Target, a DUF3887 domain-containing protein from Bacillaceae: MLLLLLSACGGTKVDEETSEKMIQQAEGVVQLLNDQQYEELVETFDSTLKKELTEERLKEIEPILEESGDLEKFEKSSVEEKDGHYIVVLVAKHANDQRIFTVTINKSNQVSGLFVK

Starting nanobody binder, numbered sequentially along its chain: QVQLVESGGGSVQAGGSLRLSCAASGSTSSIKTYGWFRQAPGKEREGVAALDVKSGGAYYADSVKGRFTVSLDNAKNTVYLQMNSLKPEDTALYYCAATSGLLFAGIFESLFDYWGQGTQVTVSA

This is the structural model for those sequences.
């Protein structure tokens, strides 16, 4: 369950119970994204992210994400807290390659950022 | 393999403007997102703006929306931060940053792979 990843950016460690909850939430976000369930995905966003990452925008980046193929499993994860956000890093195995997702979650349990490599 | 060099910092009175430049060199074709960060004395470094290289989409911290504009000159591999209506609270060391990842929203420093050394901006009352 818990994967220890060293933070180089001065983040604060998060207790195990909170880490488990944040990881589960972030995994759900990535699954919604990978399954192209954009209406449900956008409902998880804070108000700022809703304005920036609309369903139309998600559809535009869809081909880039599809290059990796279907999501198969999450291999590793970490959580840190910084600047009032939980920063969740997920290493995901896809059919064609590996992706690294970063999902940030605010204190109200809304997604505030989404990043993929 | 990517080097970032900021310039254009300086001193200006409140209400003034500055344009920062960030020259990128090296393996720049791998860069998908540029960002600007700042660190005021006694504070942690914070995200200011980010730019998606392919779409030209720009993202801003709430504190600078409407006053700052990020842009890219692909021919020169140079990222700009136009800062208008400057306030004393904008005083900080400004860093250019870059990543090979896609940033959808949220400008957090842990997401960026390459960093410049920073350029000082000082805004006097």
């Amino acid at each position: 369950m818990l994967l220890l990843l060293l933070s180089a950016c001065g983040g604060t460690k998060v207790d195990e119970e909170t880490s488990e909850k944040m990881i589960q939430q972030a995994e759900g976000v990535v699954q919604l994204l990978n399954d192209q369930q954009y209406e449900e995905l956008v409902e998880t966003f804070d108000s700022t992210l809703k304005k920036e990452l609309t369903e139309e925008r998600l559809k535009e980046i869809e081909p880039i994400l599809e290059e990796s193929g279907d999501l198969e499993k999450f291999e590793k994860s970490s959580v840190e807290e910084k600047d009032g956000h939980y920063i969740v890093v997920l290493v995901a195995k896809h059919a064609n390659d590996q992706r690294i997702f970063t999902v940030t979650i605010n204190k109200s349990n809304q997604v505030s950022g989404l990043f993929v490599k | 393999q990517v080097q970032l060099v900021e310039s254009g910092g300086g001193s200006v009175q409140a209400g003034g403007s500055l344009r920062l430049s960030c020259a990128a060199s090296g393996s720049t074709s791998s860069i998908k997102t540029y960002g600007w960060f700042r660190q005021a004395p006694g504070k942690e470094r914070e995200g200011v703006a980010a730019l998606d290289v392919k779409s030209g989409g720009a993202y801003y911290a709430d504190s600078v929306k409407g006053r700052f504009t990020v842009s890219l000159d692909n021919a020169k591999n140079t990222v700009y931060l136009q800062m208008n209506s400057l306030k004393p609270e904008d005083t900080a060391l400004y860093y250019c940053a870059a990543t090979s990842g896609l940033l959808f929203a949220g400008i957090f420093e842990s997401l960026f792979d390459y960093w410049g050394q920073g350029t000082q901006v000082t805004v006097s009352a």

All structures and binding outcomes here come from computation, not from measurement.

## Variant 1

Problem: Is G101W predicted to weaken the interaction between binder and target?

Solution: No, the predicted interaction is essentially unaffected, and the parent sequence is kept. In the binder's CDR3, glycine only grazes target F115, V116 and K117, whereas tryptophan rests against these and I100. The pose shifts, however, and binder D113 loses its salt bridge to target K117, so gains and losses may cancel.

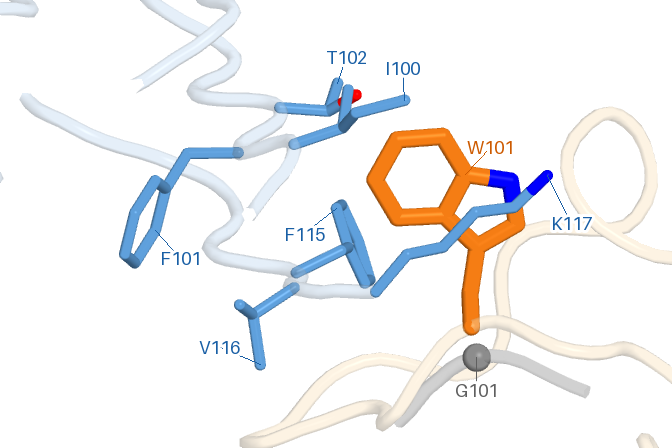
G101W near target I100, F115, V116 and K117, with the old side chain gray, the new one orange and target residues blue. Throughout, dashed lines are the polar contacts of just the one model drawn; a bond that most other predictions lack is treated as absent in the text.

## Variant 2

Problem: Is the L103I variant expected to hold onto the target as well as before?

Solution: Yes, about as well in the prediction, and the parent stays. This CDR3 leucine lies against target F115. Isoleucine is similarly hydrophobic, but the variant cannot be placed reliably, so its contacts are unknown.

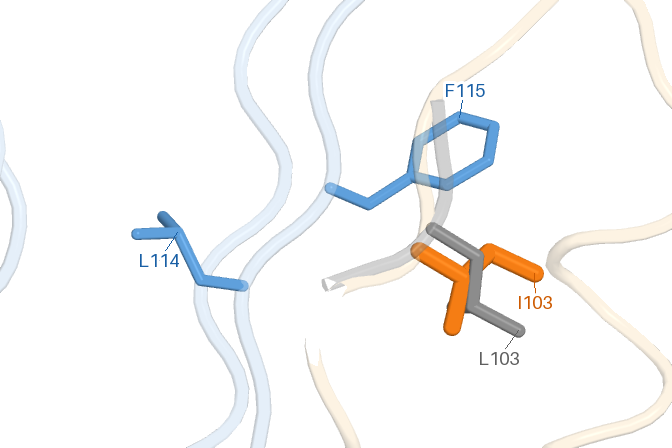
L103I beside target L114 and F115.

## Variant 3

Problem: Could you tell me whether S55H+E109W tends to improve or spoil predicted binding?

Solution: It seems to do neither, and is not adopted. Binder S55 in CDR2 only brushes target R57, while E109 in CDR3 forms a salt bridge with target K82. Tryptophan cannot form that bridge, which suggests it is dispensable, although the variant's pose is uncertain.

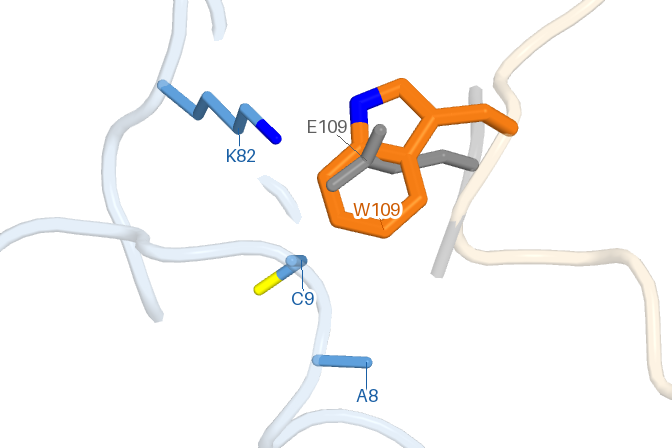
E109W with target A8, C9 and K82.

## Variant 4

Problem: Describe the change in predicted affinity resulting from A105R.

Solution: Predicted affinity rises, and this variant becomes the parent. The CDR3 alanine touches target L49 and E52 and makes a backbone hydrogen bond with L114; arginine instead lies against T48. An unfavorable approach between binder framework E44 and target D83 also disappears. Arginine's reach and positive charge may suit this acidic neighborhood, though the contacts alone do not clearly explain the gain.

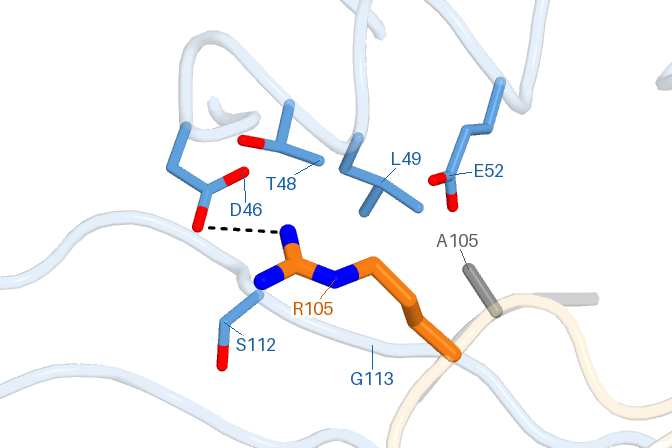
A105R among target D46, T48, L49 and E52.

## Variant 5

Problem: In which direction does L102E+D113W push predicted binding?

Solution: Steeply downward, so the parent stays. In CDR3, L102 contacts target I64 and makes a backbone hydrogen bond with V116, while D113 pairs with target K117. The variant has no dependable pose. Placing a charge against a hydrophobic surface and removing a salt bridge could each be costly.

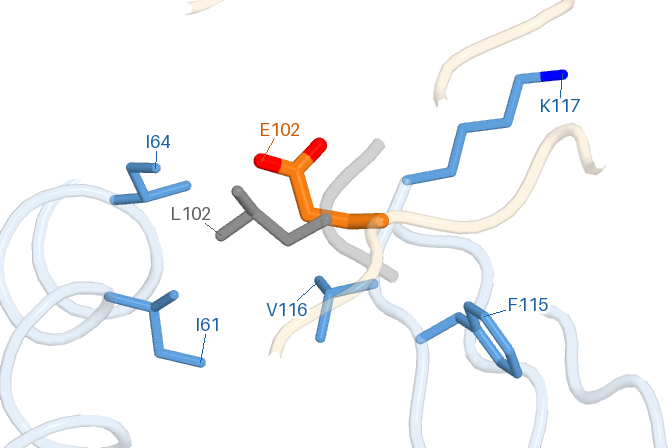
L102E near target I61, I64 and V116.

## Variant 6

Problem: Any predicted binding benefit from F104Y+F108M+L111F?

Solution: None; this CDR3 combination is a predicted liability and is dropped. Binder Y104 keeps phenylalanine's contacts with target L53 and L114 and adds a hydrogen bond to R57, but loses I61. Binder M108 retains target I87 but loses T104, and F111 touches target T102 and F115 as leucine does. Thinner packing may outweigh the new bond, though no single substitution can be blamed.

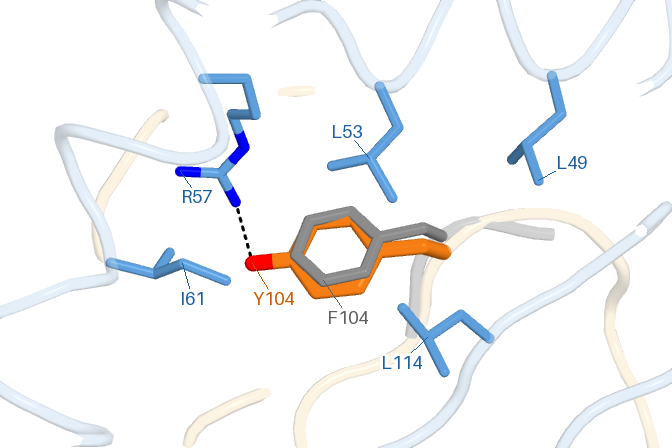
F104Y among target L53, R57, I61 and L114.

## Variant 7

Problem: Does G101V weaken the modelled interaction?

Solution: Yes, it greatly weakens the modelled interaction and is discarded. The CDR3 glycine sits lightly against target F115, V116 and K117, and no trustworthy pose emerges with valine. Because tryptophan is tolerated here, size alone is an unlikely cause. Valine branches next to the backbone and may disfavor the shape the loop needs.

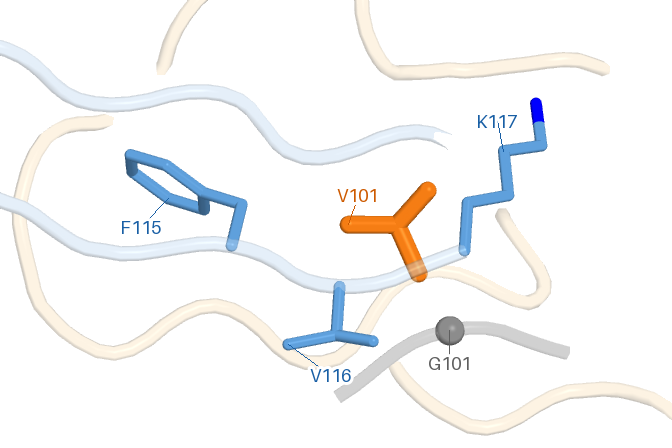
G101V beside target F115, V116 and K117.

## Variant 8

Problem: Is L102V+R105P predicted to hold onto the target as well as its parent?

Solution: No, it is predicted to hold on less well, so the parent remains. These CDR3 positions contact target I64 and T48, respectively. The new pose is uncertain, but valine shortens the hydrophobic reach, while proline removes a charge and constrains the backbone. Either could account for the loss.

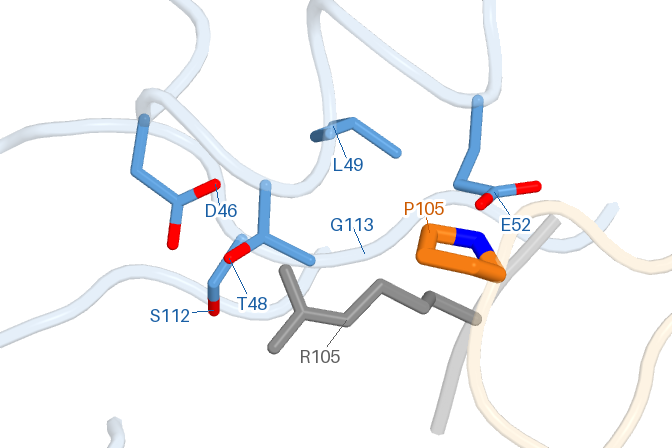
R105P near target D46, T48 and E52.

## Variant 9

Problem: Please tell me whether S100D tends to improve or spoil computed binding.

Solution: It appears to do neither, and is not carried forward. The CDR3 serine hardly reaches target K117, whereas aspartate contacts it and forms a salt bridge. That lysine already pairs with binder D113, so another acidic partner may add little.

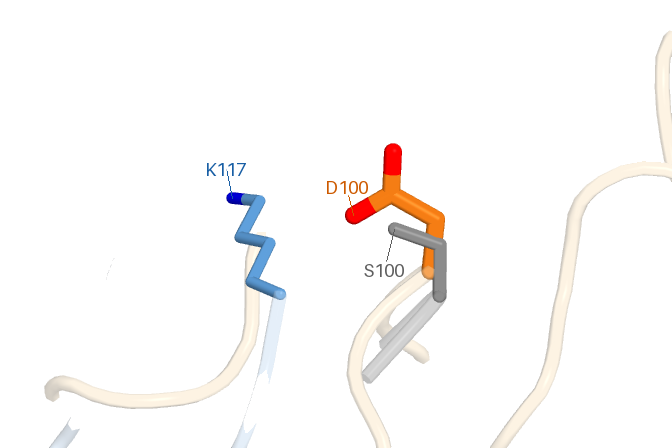
S100D next to target K117.

## Variant 10

Problem: Describe how predicted affinity responds to D52Y+L111I+D113Q.

Solution: Predicted affinity falls sharply, and the parent is retained. Binder D52 in CDR2 and D113 in CDR3 form salt bridges with target R57 and K117, respectively, while L111 in CDR3 rests on target T102 and F115. Removing both charges is a plausible cause, but the variant has no reliable pose and the substitutions cannot be separated.

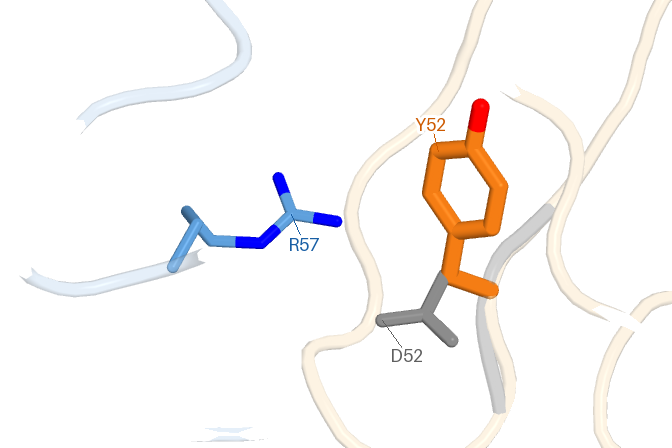
D52Y near target R57, with the variant overlaid on the parent's pose.

## Variant 11

Problem: Which way does S55D+T99R+F104R move predicted binding?

Solution: Far downward, leaving the parent in place. Binder S55 in CDR2 skims target R57; in CDR3, T99 touches target F115, and F104 nestles among target L53, I61 and L114. The variant's placement is unresolved. Burying arginine in that hydrophobic pocket would probably be costly, though the other substitutions may contribute.

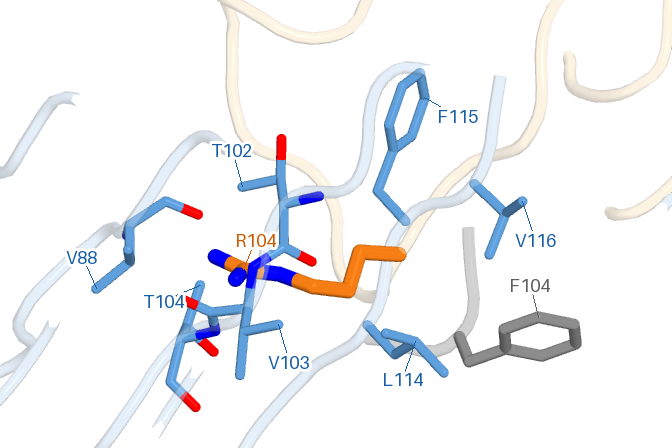
F104R with target T102, L114, F115 and V116, the variant overlaid on the parent's pose.

## Variant 12

Problem: Any predicted binding benefit from R105S?

Solution: None. It is a predicted liability and is set aside. The CDR3 arginine lies along target T48, while the serine variant cannot be positioned with confidence. Since alanine also trails arginine here, length, positive charge or both probably matter.

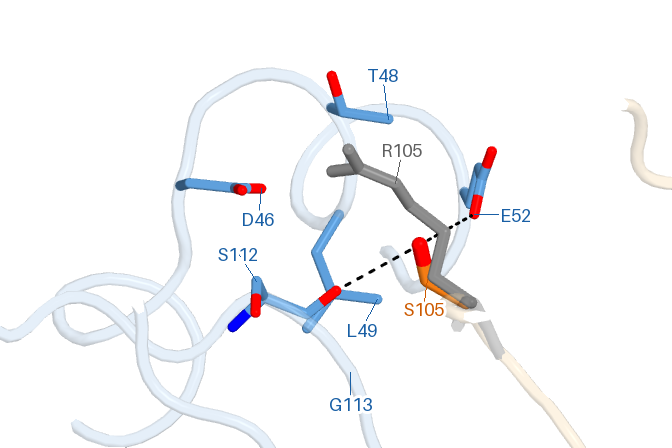
R105S near target D46, T48 and E52.

## Variant 13

Problem: Is Y59K expected to weaken the interaction?

Solution: Yes, it weakens the predicted interaction, so the parent keeps its tyrosine. This CDR2 residue leans on target E52 and hydrogen-bonds to R57. Lysine trades both for a salt bridge with E52. The ring and hydroxyl seem to be worth more than a charge pair, perhaps because lysine also brings positive charge near target R57.

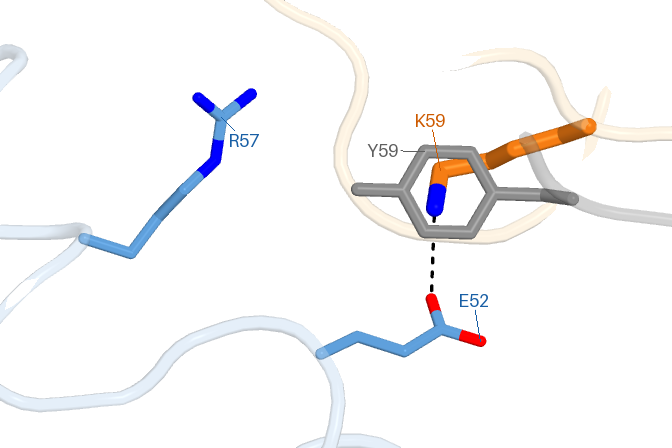
Y59K with target E52 and R57.

## Variant 14

Problem: Does G101A+L103I+F104Y hold onto the target as well as before in the prediction?

Solution: No, its predicted hold is weaker, and it is not kept. In the parent's CDR3, G101 grazes target F115 through K117, L103 touches target F115, and F104 occupies the pocket of target L53, I61 and L114. L103I alone is neutral in an earlier parent, which hints at the other substitutions, but with no dependable pose the cause stays open.

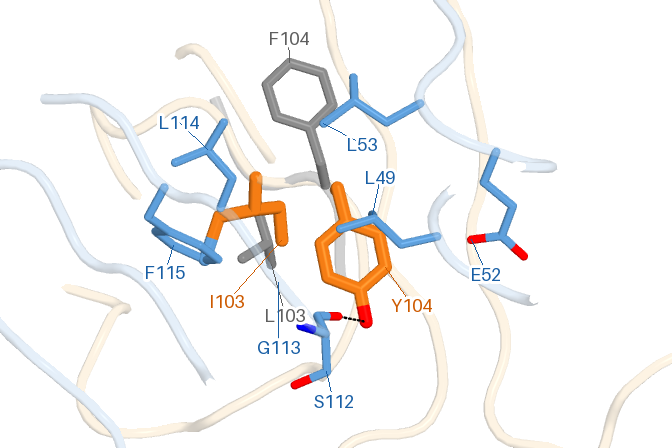
F104Y and L103I near target L49, L53, L114 and F115.

## Variant 15

Problem: Could you say whether G57N+F104Y+L111N tends to improve or spoil predicted binding?

Solution: It tends to improve it, and this becomes the parent sequence. In CDR2, N57 just reaches target R57, where glycine has no stable contact. In CDR3, Y104 adds contact with target R57 while keeping L53, I61, L114 and the backbone bond to L114. Binder N111 stays against target F115 and hydrogen-bonds to T102, which leucine merely touches.

Keeping the pocket filled while adding a polar bond may explain the gain. F104Y also appears in weaker variants, so the credit belongs to the combination.

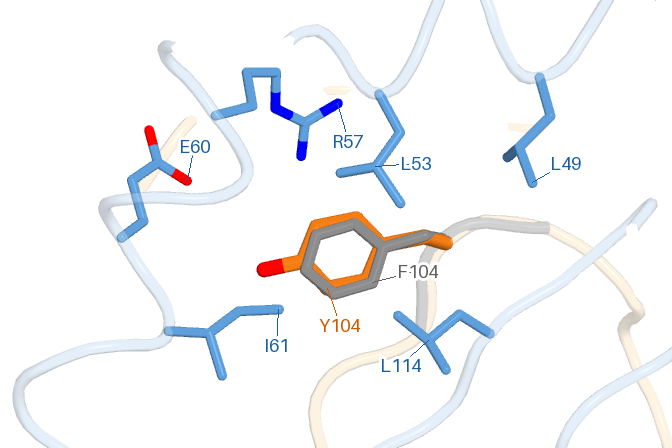
F104Y among target L53, R57, E60, I61 and L114.

## Variant 16

Problem: Describe the change in predicted affinity resulting from G106F+E109D.

Solution: Predicted affinity rises greatly, and both CDR3 substitutions are kept. Binder G106 has no lasting target contact, whereas phenylalanine settles against target H85, T104, S112 and G113. Binder L103, R105 and F108 lose contact with target F115, E52 and T104, respectively. Neither glutamate nor aspartate at binder position 109 engages the target steadily, so the new ring is the likelier cause, though it is not tested alone.

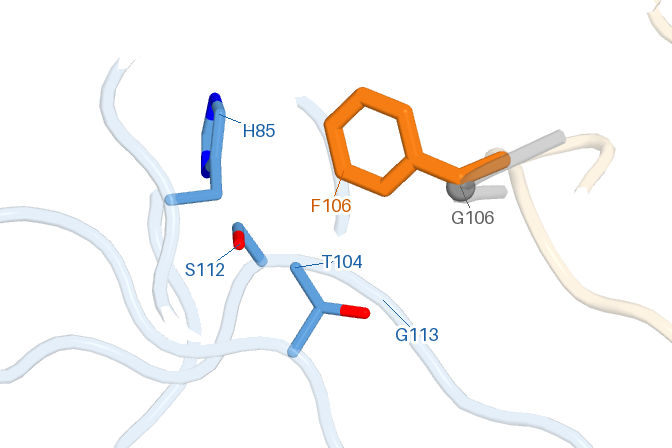
G106F against target H85, T104, S112 and G113.

## What the predictions favor

The best design carries G57N+F104Y+A105R+G106F+E109D+L111N, has a confidently modelled interface and is predicted to bind far better than the start: QVQLVESGGGSVQAGGSLRLSCAASGSTSSIKTYGWFRQAPGKEREGVAALDVKSGNAYYADSVKGRFTVSLDNAKNTVYLQMNSLKPEDTALYYCAATSGLLYRFIFDSNFDYWGQGTQVTVSA

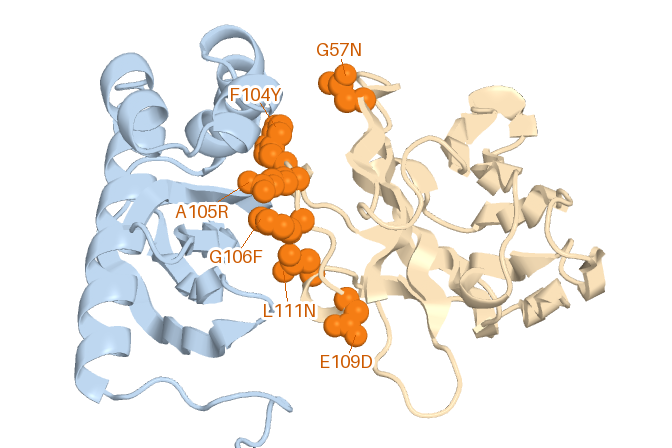
The final complex, with the target pale blue, the binder pale orange and side chains that differ from the start as orange spheres.

The predictions favor an interface carried mainly by CDR3, with the backbones of binder positions 102 and 104 hydrogen-bonded to target V116 and L114. Hydrophobic side chains anchor it: binder L102 against target I61 and I64, an aromatic ring at 104 among target L53, I61 and L114, F106 over target H85 and T104, and F108 against target I87 and T102.

Around this core they favor matched polar groups. Binder R105 reaches target T48 and pairs with D46, binder D113 pairs with target K117, and binder Y104 and N111 hydrogen-bond to target E60 and T102, respectively. In CDR2, Y59 supplies a ring against target E52 and a hydrogen bond to R57. Binder D52 ends up near target E60, a like charge, so its value is less certain.

The clearest things to avoid are valine at binder position 101, a small residue at 105 and lysine at 59. Charges at 102 or 104 and the loss of D113 also look unfavorable, though only in combinations. An added salt bridge alone does not ensure better predicted binding.